User: The target is a DUF7674 domain-containing protein from Rhizobium, possibly just one domain of it.

Target sequence: MSKDKTNQSSFEFDRSNMFEPLLEADPSFCGMWESFKRTYESDDDELPNYIALAELARHLVQNLETGNTNRFSAVFDVVERWHLTGDPYVKETATIGLLEDLQNTRLHRNTRPEDFLSWLQPETRIWWVKVQEFWTTGKLIR

Starting minibinder: MLEEEFEEFLKQYDNPETPFGKFLREVAKDPRLYKIMFSEFKKLVKKGELSPHKLYREMKKYV

A model of the two together, with the target as the first chain:
Amino acid sequence: MSKDKTNQSSFEFDRSNMFEPLLEADPSFCGMWESFKRTYESDDDELPNYIALAELARHLVQNLETGNTNRFSAVFDVVERWHLTGDPYVKETATIGLLEDLQNTRLHRNTRPEDFLSWLQPETRIWWVKVQEFWTTGKLIR
Amino acid sequence: MLEEEFEEFLKQYDNPETPFGKFLREVAKDPRLYKIMFSEFKKLVKKGELSPHKLYREMKKYV
Repeated sequence: MSKDKTNQSSFEFDRSNMFEPLLEADPSFCGMWESFKRTYESDDDELPNYIALAELARHLVQNLETGNTNRFSAVFDVVERWHLTGDPYVKETATIGLLEDLQNTRLHRNTRPEDFLSWLQPETRIWWVKVQEFWTTGKLIR
Repeated sequence: MLEEEFEEFLKQYDNPETPFGKFLREVAKDPRLYKIMFSEFKKLVKKGELSPHKLYREMKKYV
């Protein structure tokens, strides 16, 4: 039963704090994040951050389609850090929560998933390729 | 309450050009698999682990 500051994880991000830097990178997502929290808050359950990441993916695709990409460098810097320094939950949600939905062609009307490539940093690109395999072949990431 | 969210999930991902989308369309036609998938969907939402990936992995146990 550890609850003090010396019980610090070796990870920079966990489920409880992963959205803090994202909201700083793109404040325009704050309203959607607050609505998500209001909808899914429960005394018994942790927030289902995968749902918030699906909302984020739609938000980012909408911004891509309208040319509102001025925050993308900061956003994908956060996503890279999620992949590098997140705990297992954060790493998984960054890949199959966010990248997976960015590749959902149902979200794209006049853009393509490949239009995100120029903002992806090295670790994110590795997982982006693995997500492409899921959509094209059904192969699950281990 | 979660039924509406499940129906929205199906609509978001049912692209027939993808293996997952084809699977979702087949589930929508089969009342037994539909109930099973909704049950697995609810479990994943409660755990905070819902994604196409996670749901597909769980559903492979039933096919």

Where is the site?

Model: It spans the target's helical residues Y50, E92, I96, E100, T105 to L107 and F134 to T137, plus loop residues including N104, G138, L140 and I141. Structures here are computed, and every verdict on binding is a prediction from a modelled interface, not a measurement.

User: Each trial alters the running best; substituted residues are the binder's, and their contact partners the target's. Rate D14→H + E49→S + K54→R. D14 salt-bridges R106, loop residue E49 rests on Y50, and K54 pairs with E92 beside I96.

Model: Very harmful, the prediction says. S49 and R54 keep those contacts, but H14 loses the salt bridge, and the binder's H53 loosens against E100. Removing the negative charge near R106 may contribute.

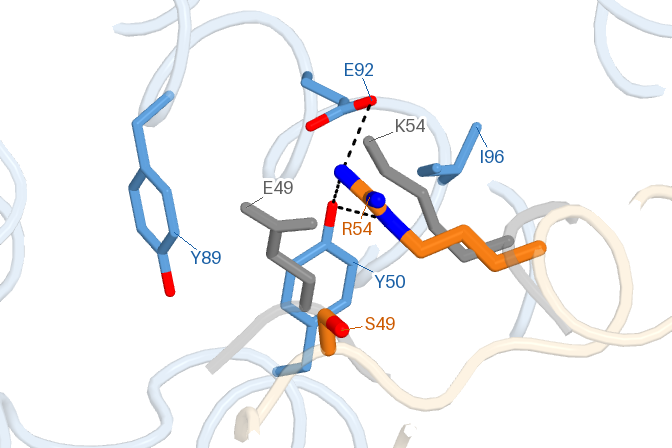
K54→R and E49→S near Y50, E92 and I96, with old side chains gray, new ones orange and target residues blue. Here and below, any dashes link polar atoms that lie close in one sampled model; the description keeps to bonds found in a majority of the models.

User: Is E5→M + Y13→H + P19→S likely to hurt? In helix 1, E5 hydrogen-bonds to Y40, and Y13 to D101 while touching N104 and W135. P19, in helix 2, lies against T136 to G138.

Model: Yes, it likely hurts badly. M5 has no steady partner, H13 only bonds to N104, and S19 bonds backbone to backbone with W135. The binder's D14 also loses its salt bridge, so the damage may be spread along helix 1.

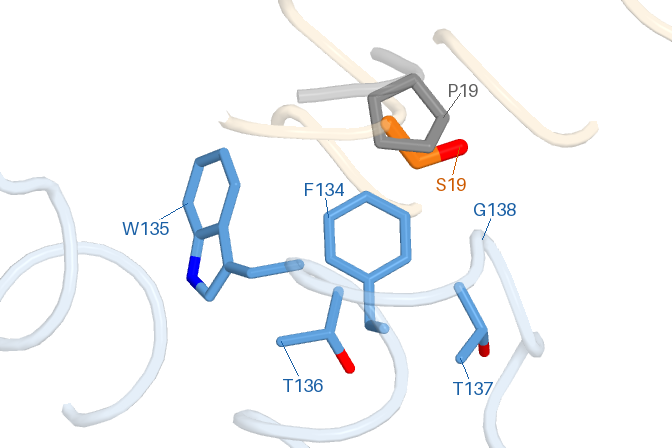
P19→S beside target residues F134 to G138.

User: Explain briefly how K47→W + G48→I + K60→I changes binding. K47 and G48 make backbone hydrogen bonds with R15 and Y89, and K60 touches L140.

Model: It sharply erodes predicted binding, and no reliable pose emerges. Glycine permits turns that branched isoleucine resists, so the loop after helix 3 may be strained.

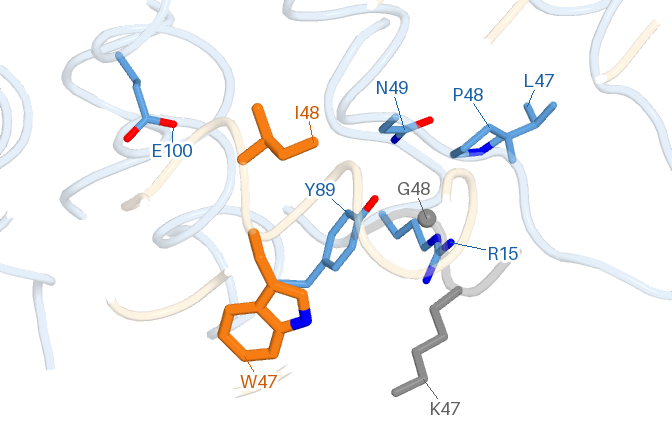
G48→I and K47→W overlaid on the earlier pose, near the target's R15, P48 and Y89.

User: Rate D14→N + H53→Y. D14 pairs with R106. H53, in helix 4, nestles among I96, F134, L140 and I141 and hydrogen-bonds to E100.

Model: Strongly harmful, most likely. N14 has no lasting contact, while Y53 keeps the hydrophobic neighbours but loses the side-chain bond to E100. Uncharged asparagine should attract R106 less, and tyrosine may be too long here.

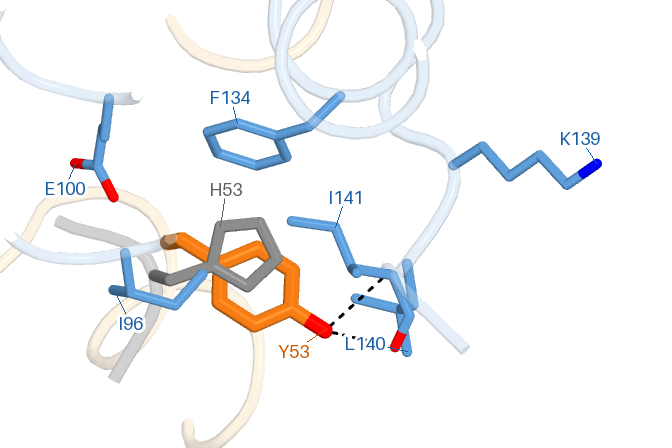
H53→Y among I96, E100, F134, L140 and I141.

User: Would E5→M + Y13→W hurt the interaction? E5 bonds to Y40, and Y13 bonds to D101 beside N104 and W135.

Model: Yes, a large loss is predicted. W13 touches the same neighbours without bonding to D101, and M5 again leaves Y40. Methionine may be a poor polar partner, or tryptophan too bulky; the trial cannot separate them.

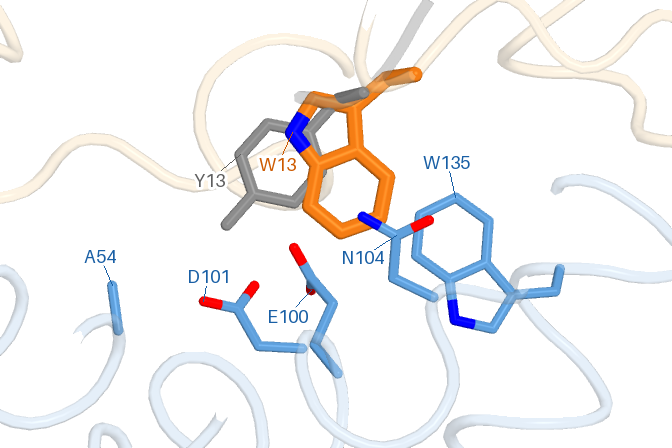
Y13→W near D101, N104 and W135.

User: What does Q12→K + L50→I + K54→A do? Q12 bonds to R58 and N104, the binder's L50 grazes the target's Y50, and K54 contacts E92 and I96.

Model: It greatly weakens modelled binding. I50 sits closer to Y50, and K12 pairs with D101 but approaches the like-charged R58. A54 gives up the E92 salt bridge and most contact with I96. That loss and the repulsion are plausible causes.

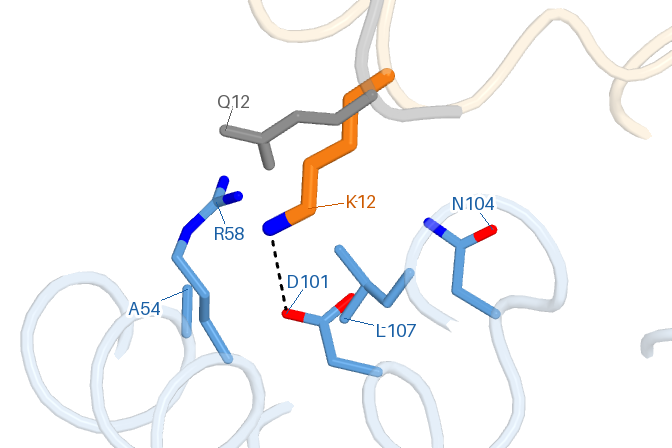
Q12→K near R58, D101 and N104.

User: Rate N15→D + L50→F. In the loop after helix 1, N15 bonds to T105 and leans on R106; L50 only brushes Y50.

Model: Very harmful, by prediction. D15 holds no steady contact in this model, and F50 gains nothing against Y50. The bulkier ring might disturb how the binder sits, but the contacts don't settle the cause.

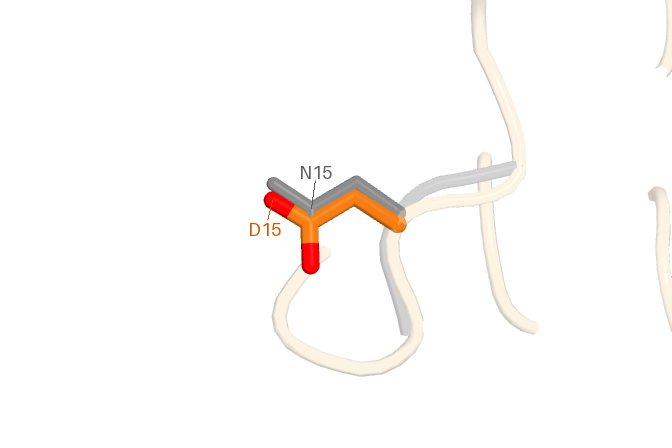
N15→D, with the old binder overlaid on the new pose and no target residue close enough to draw.

User: Is K47→R + L50→I + K60→R likely to hurt? K47's backbone bonds to R15, L50 skims Y50, and K60 meets L140.

Model: No, the interaction probably stays the same, and the running best is retained. R47 only grazes R15, I50 still skims Y50, and R60 keeps L140. Preserving charge and approximate size seems tolerated, which also makes I50 an unlikely culprit earlier.

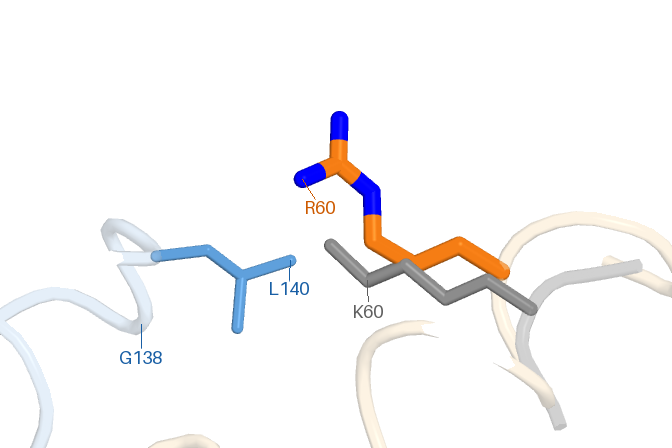
K60→R beside G138 and L140.

User: How does Q12→E + L50→F + R57→K change binding? Q12 bonds to R58 and N104, L50 brushes Y50, and R57 touches L140 and bonds to I141's backbone.

Model: It erodes it severely in the prediction. E12 bonds to N104 and R106 instead of R58, F50 gains nothing, and K57 drops the I141 bond. The binder's D14, N15 and T18 also lose contacts, suggesting that this stretch shifts.

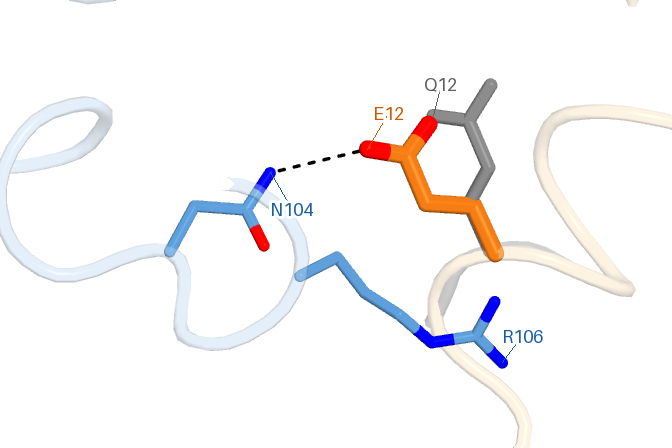
Q12→E near N104 and R106, with the old binder overlaid on the new pose.

User: Rate Y13→K + P16→S + V45→F. Y13 contacts D101, N104 and W135. P16 lightly touches R106, and V45, in helix 3, grazes P48 and I51.

Model: Markedly harmful, most likely. K13 forms a salt bridge with D101 but leaves W135, while S16 and F45 have no steady partners. The new charge pair may not replace a ring against tryptophan.

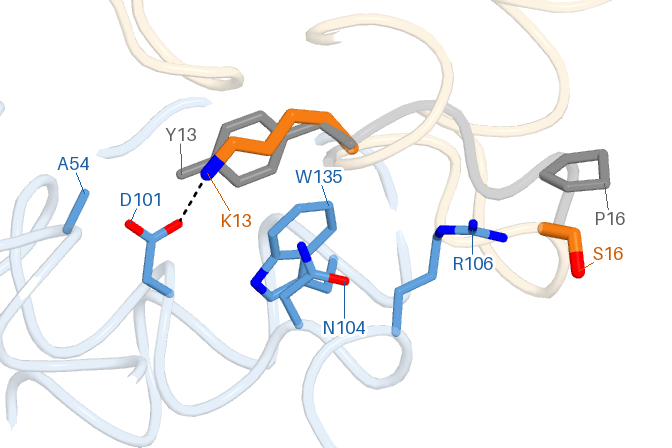
Y13→K and P16→S near D101, N104, R106 and W135.

User: Would P19→A + P52→A hurt? P19 lies on T136 to G138, and P52, in helix 4, on E100, F134 and W135.

Model: No, it is predicted to help, and this becomes the running best. A19 bonds backbone to backbone with W135, and A52's backbone bonds to E100. Unlike proline, alanine has a backbone NH to donate, which may outweigh the accompanying loss of the binder's D14 salt bridge. Neither substitution earns sole credit, and S19 made the same bond in a variant that fared poorly.

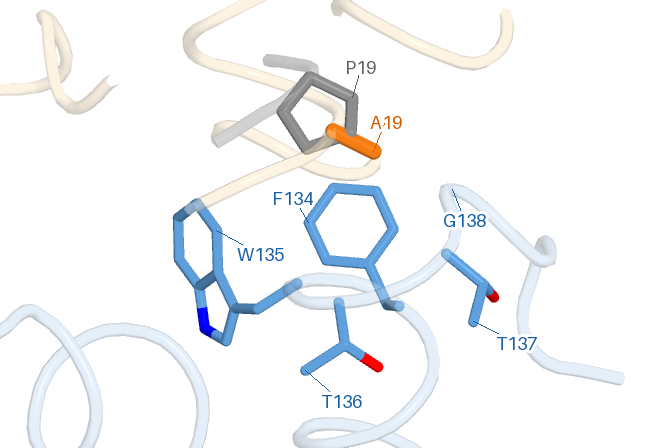
P19→A beside target residues F134 to G138.

User: With both alanines in place, explain how N15→T + E49→F + S51→A changes binding. N15 bonds to T105, while E49 and S51 rest on Y50.

Model: Predicted binding falls steeply, leaving no trustworthy pose to read contacts from. Serine often caps the start of a helix, so A51 might unsettle helix 4, though any of the three could be responsible.

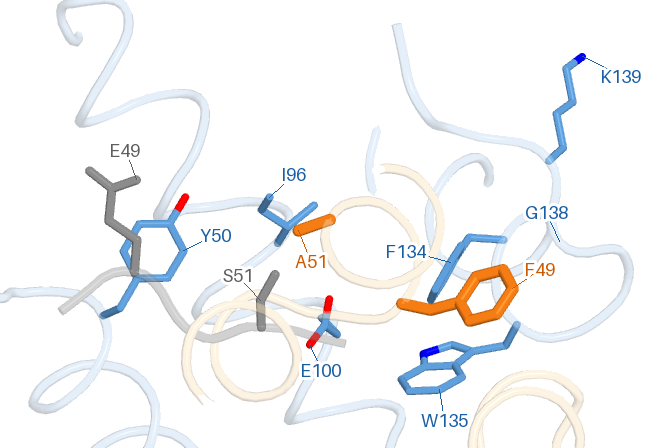
E49→F and S51→A overlaid on the earlier pose, near Y50, I96 and E100.

User: Rate E8→A + M37→A, in helices 1 and 3. Neither residue steadily touches the target.

Model: Neutral, most likely, so they are not carried forward. The alanines make no contact either, and presumably keep both helices intact.

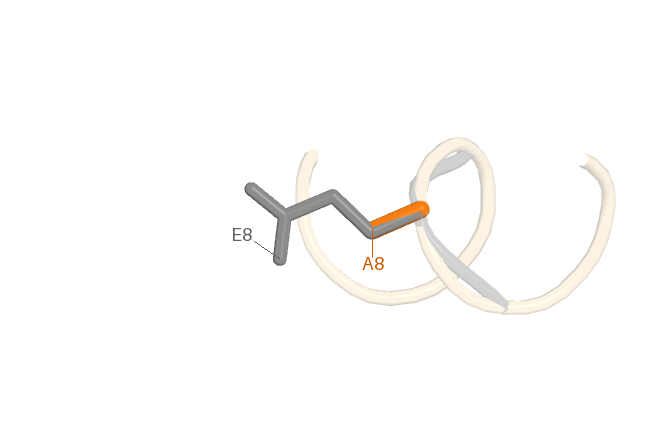
E8→A, with no target residue close enough to draw.

User: Is A19→G + H53→S + Y56→H likely to hurt? A19 contacts W135 and T137, H53 sits among I96, F134, L140 and I141, and Y56 covers F134 and G138.

Model: Yes, heavily, according to the model. G19 keeps its backbone bond but leaves T137, and H56 keeps its neighbours. S53 bonds to E100 yet abandons I96, L140 and I141, so an underfilled pocket is a likely cause.

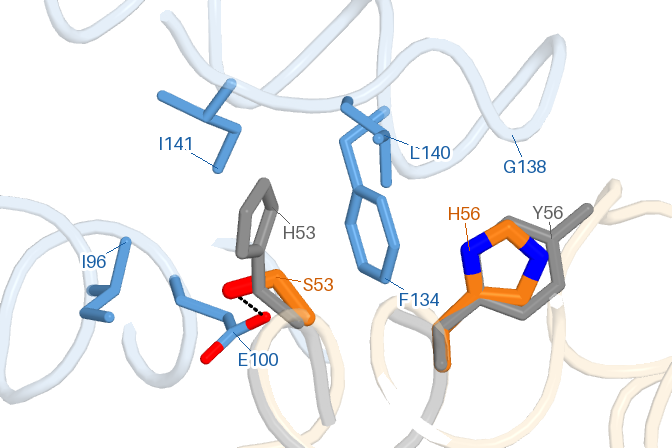
H53→S and Y56→H near I96, E100, F134 and L140.

User: What does T18→W + A19→N do? Loop residue T18 touches W135, and A19 contacts W135 and T137.

Model: It leaves predicted binding about as is, and the running best stands. W18 also reaches T105 and T136, and N19 adds T136 and G138, while the binder's D14 loses its backbone bond to R106. Extra bulk here seems tolerated but unrewarded.

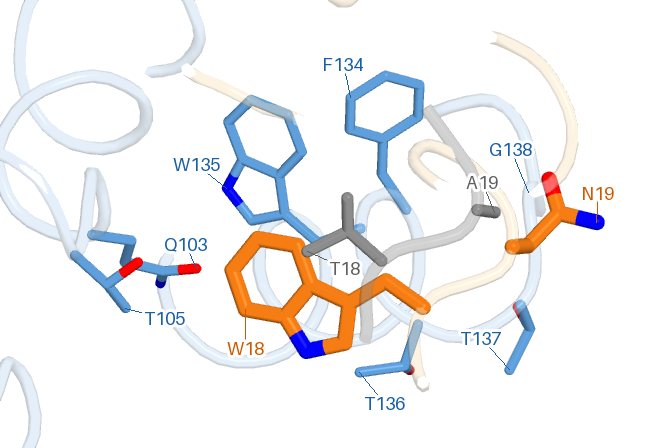
A19→N and T18→W near T105 and W135 to G138.

User: Rate Y13→H + N15→D + K35→E. Y13 bonds to D101 and touches W135, N15 bonds to T105, and K35, in helix 3, has no steady partner.

Model: Beneficial, most likely, making this the running best. H13 keeps W135 without D101, D15 keeps T105, and E35 stays out of contact. The binder's D14 regains its R106 salt bridge, and Q12 its backbone bond to N104. More negative charge near R106 may help. H13 and D15 each appeared in much poorer variants, so accompanying substitutions seem to matter.

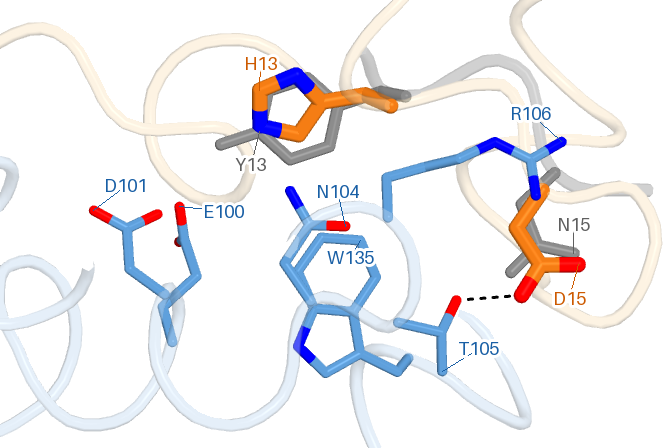
Y13→H and N15→D near D101, T105, R106 and W135.

User: Which design is best overall?

Model: The one carrying Y13→H + N15→D + P19→A + K35→E + P52→A. It is predicted to bind better than the start, with a confidently modelled interface.

Final sequence: MLEEEFEEFLKQHDDPETAFGKFLREVAKDPRLYEIMFSEFKKLVKKGELSAHKLYREMKKYV

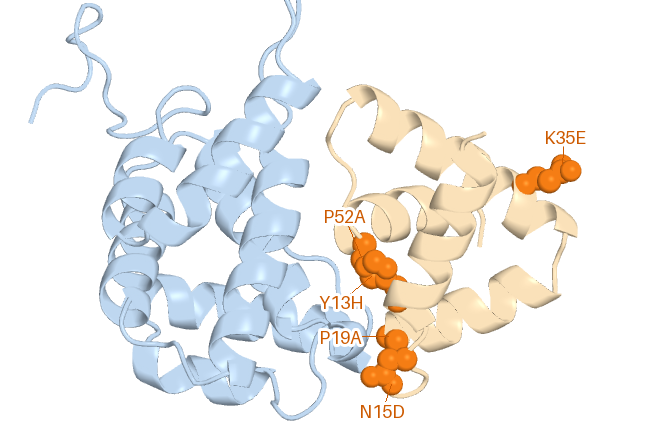
The final complex, with the target pale blue, the binder pale orange and substituted side chains as orange spheres.

User: What does this target want from a binder?

Model: The predictions favor surrounding the target's W135 with the binder's H13, T18, A19, F20 and A52, with free backbone NH groups at 19 and 52. They favor an acid at binder position 14 facing R106 and a hydrogen-bonding side chain at 15 for T105.

On helix 4, they favor histidine at 53 filling the pocket by I96, F134, L140 and I141, a long positive side chain at 54 for E92, a ring at 56 over F134, and long side chains at 57 and 60 against L140.

Because substitutions come in groups, the cautions are tentative. The predictions argue against neutralizing D14, shrinking or enlarging H53, shortening K54, placing positive charge near the target's R58, and adding bulky hydrophobic residues to the binder's loop at 48 to 50.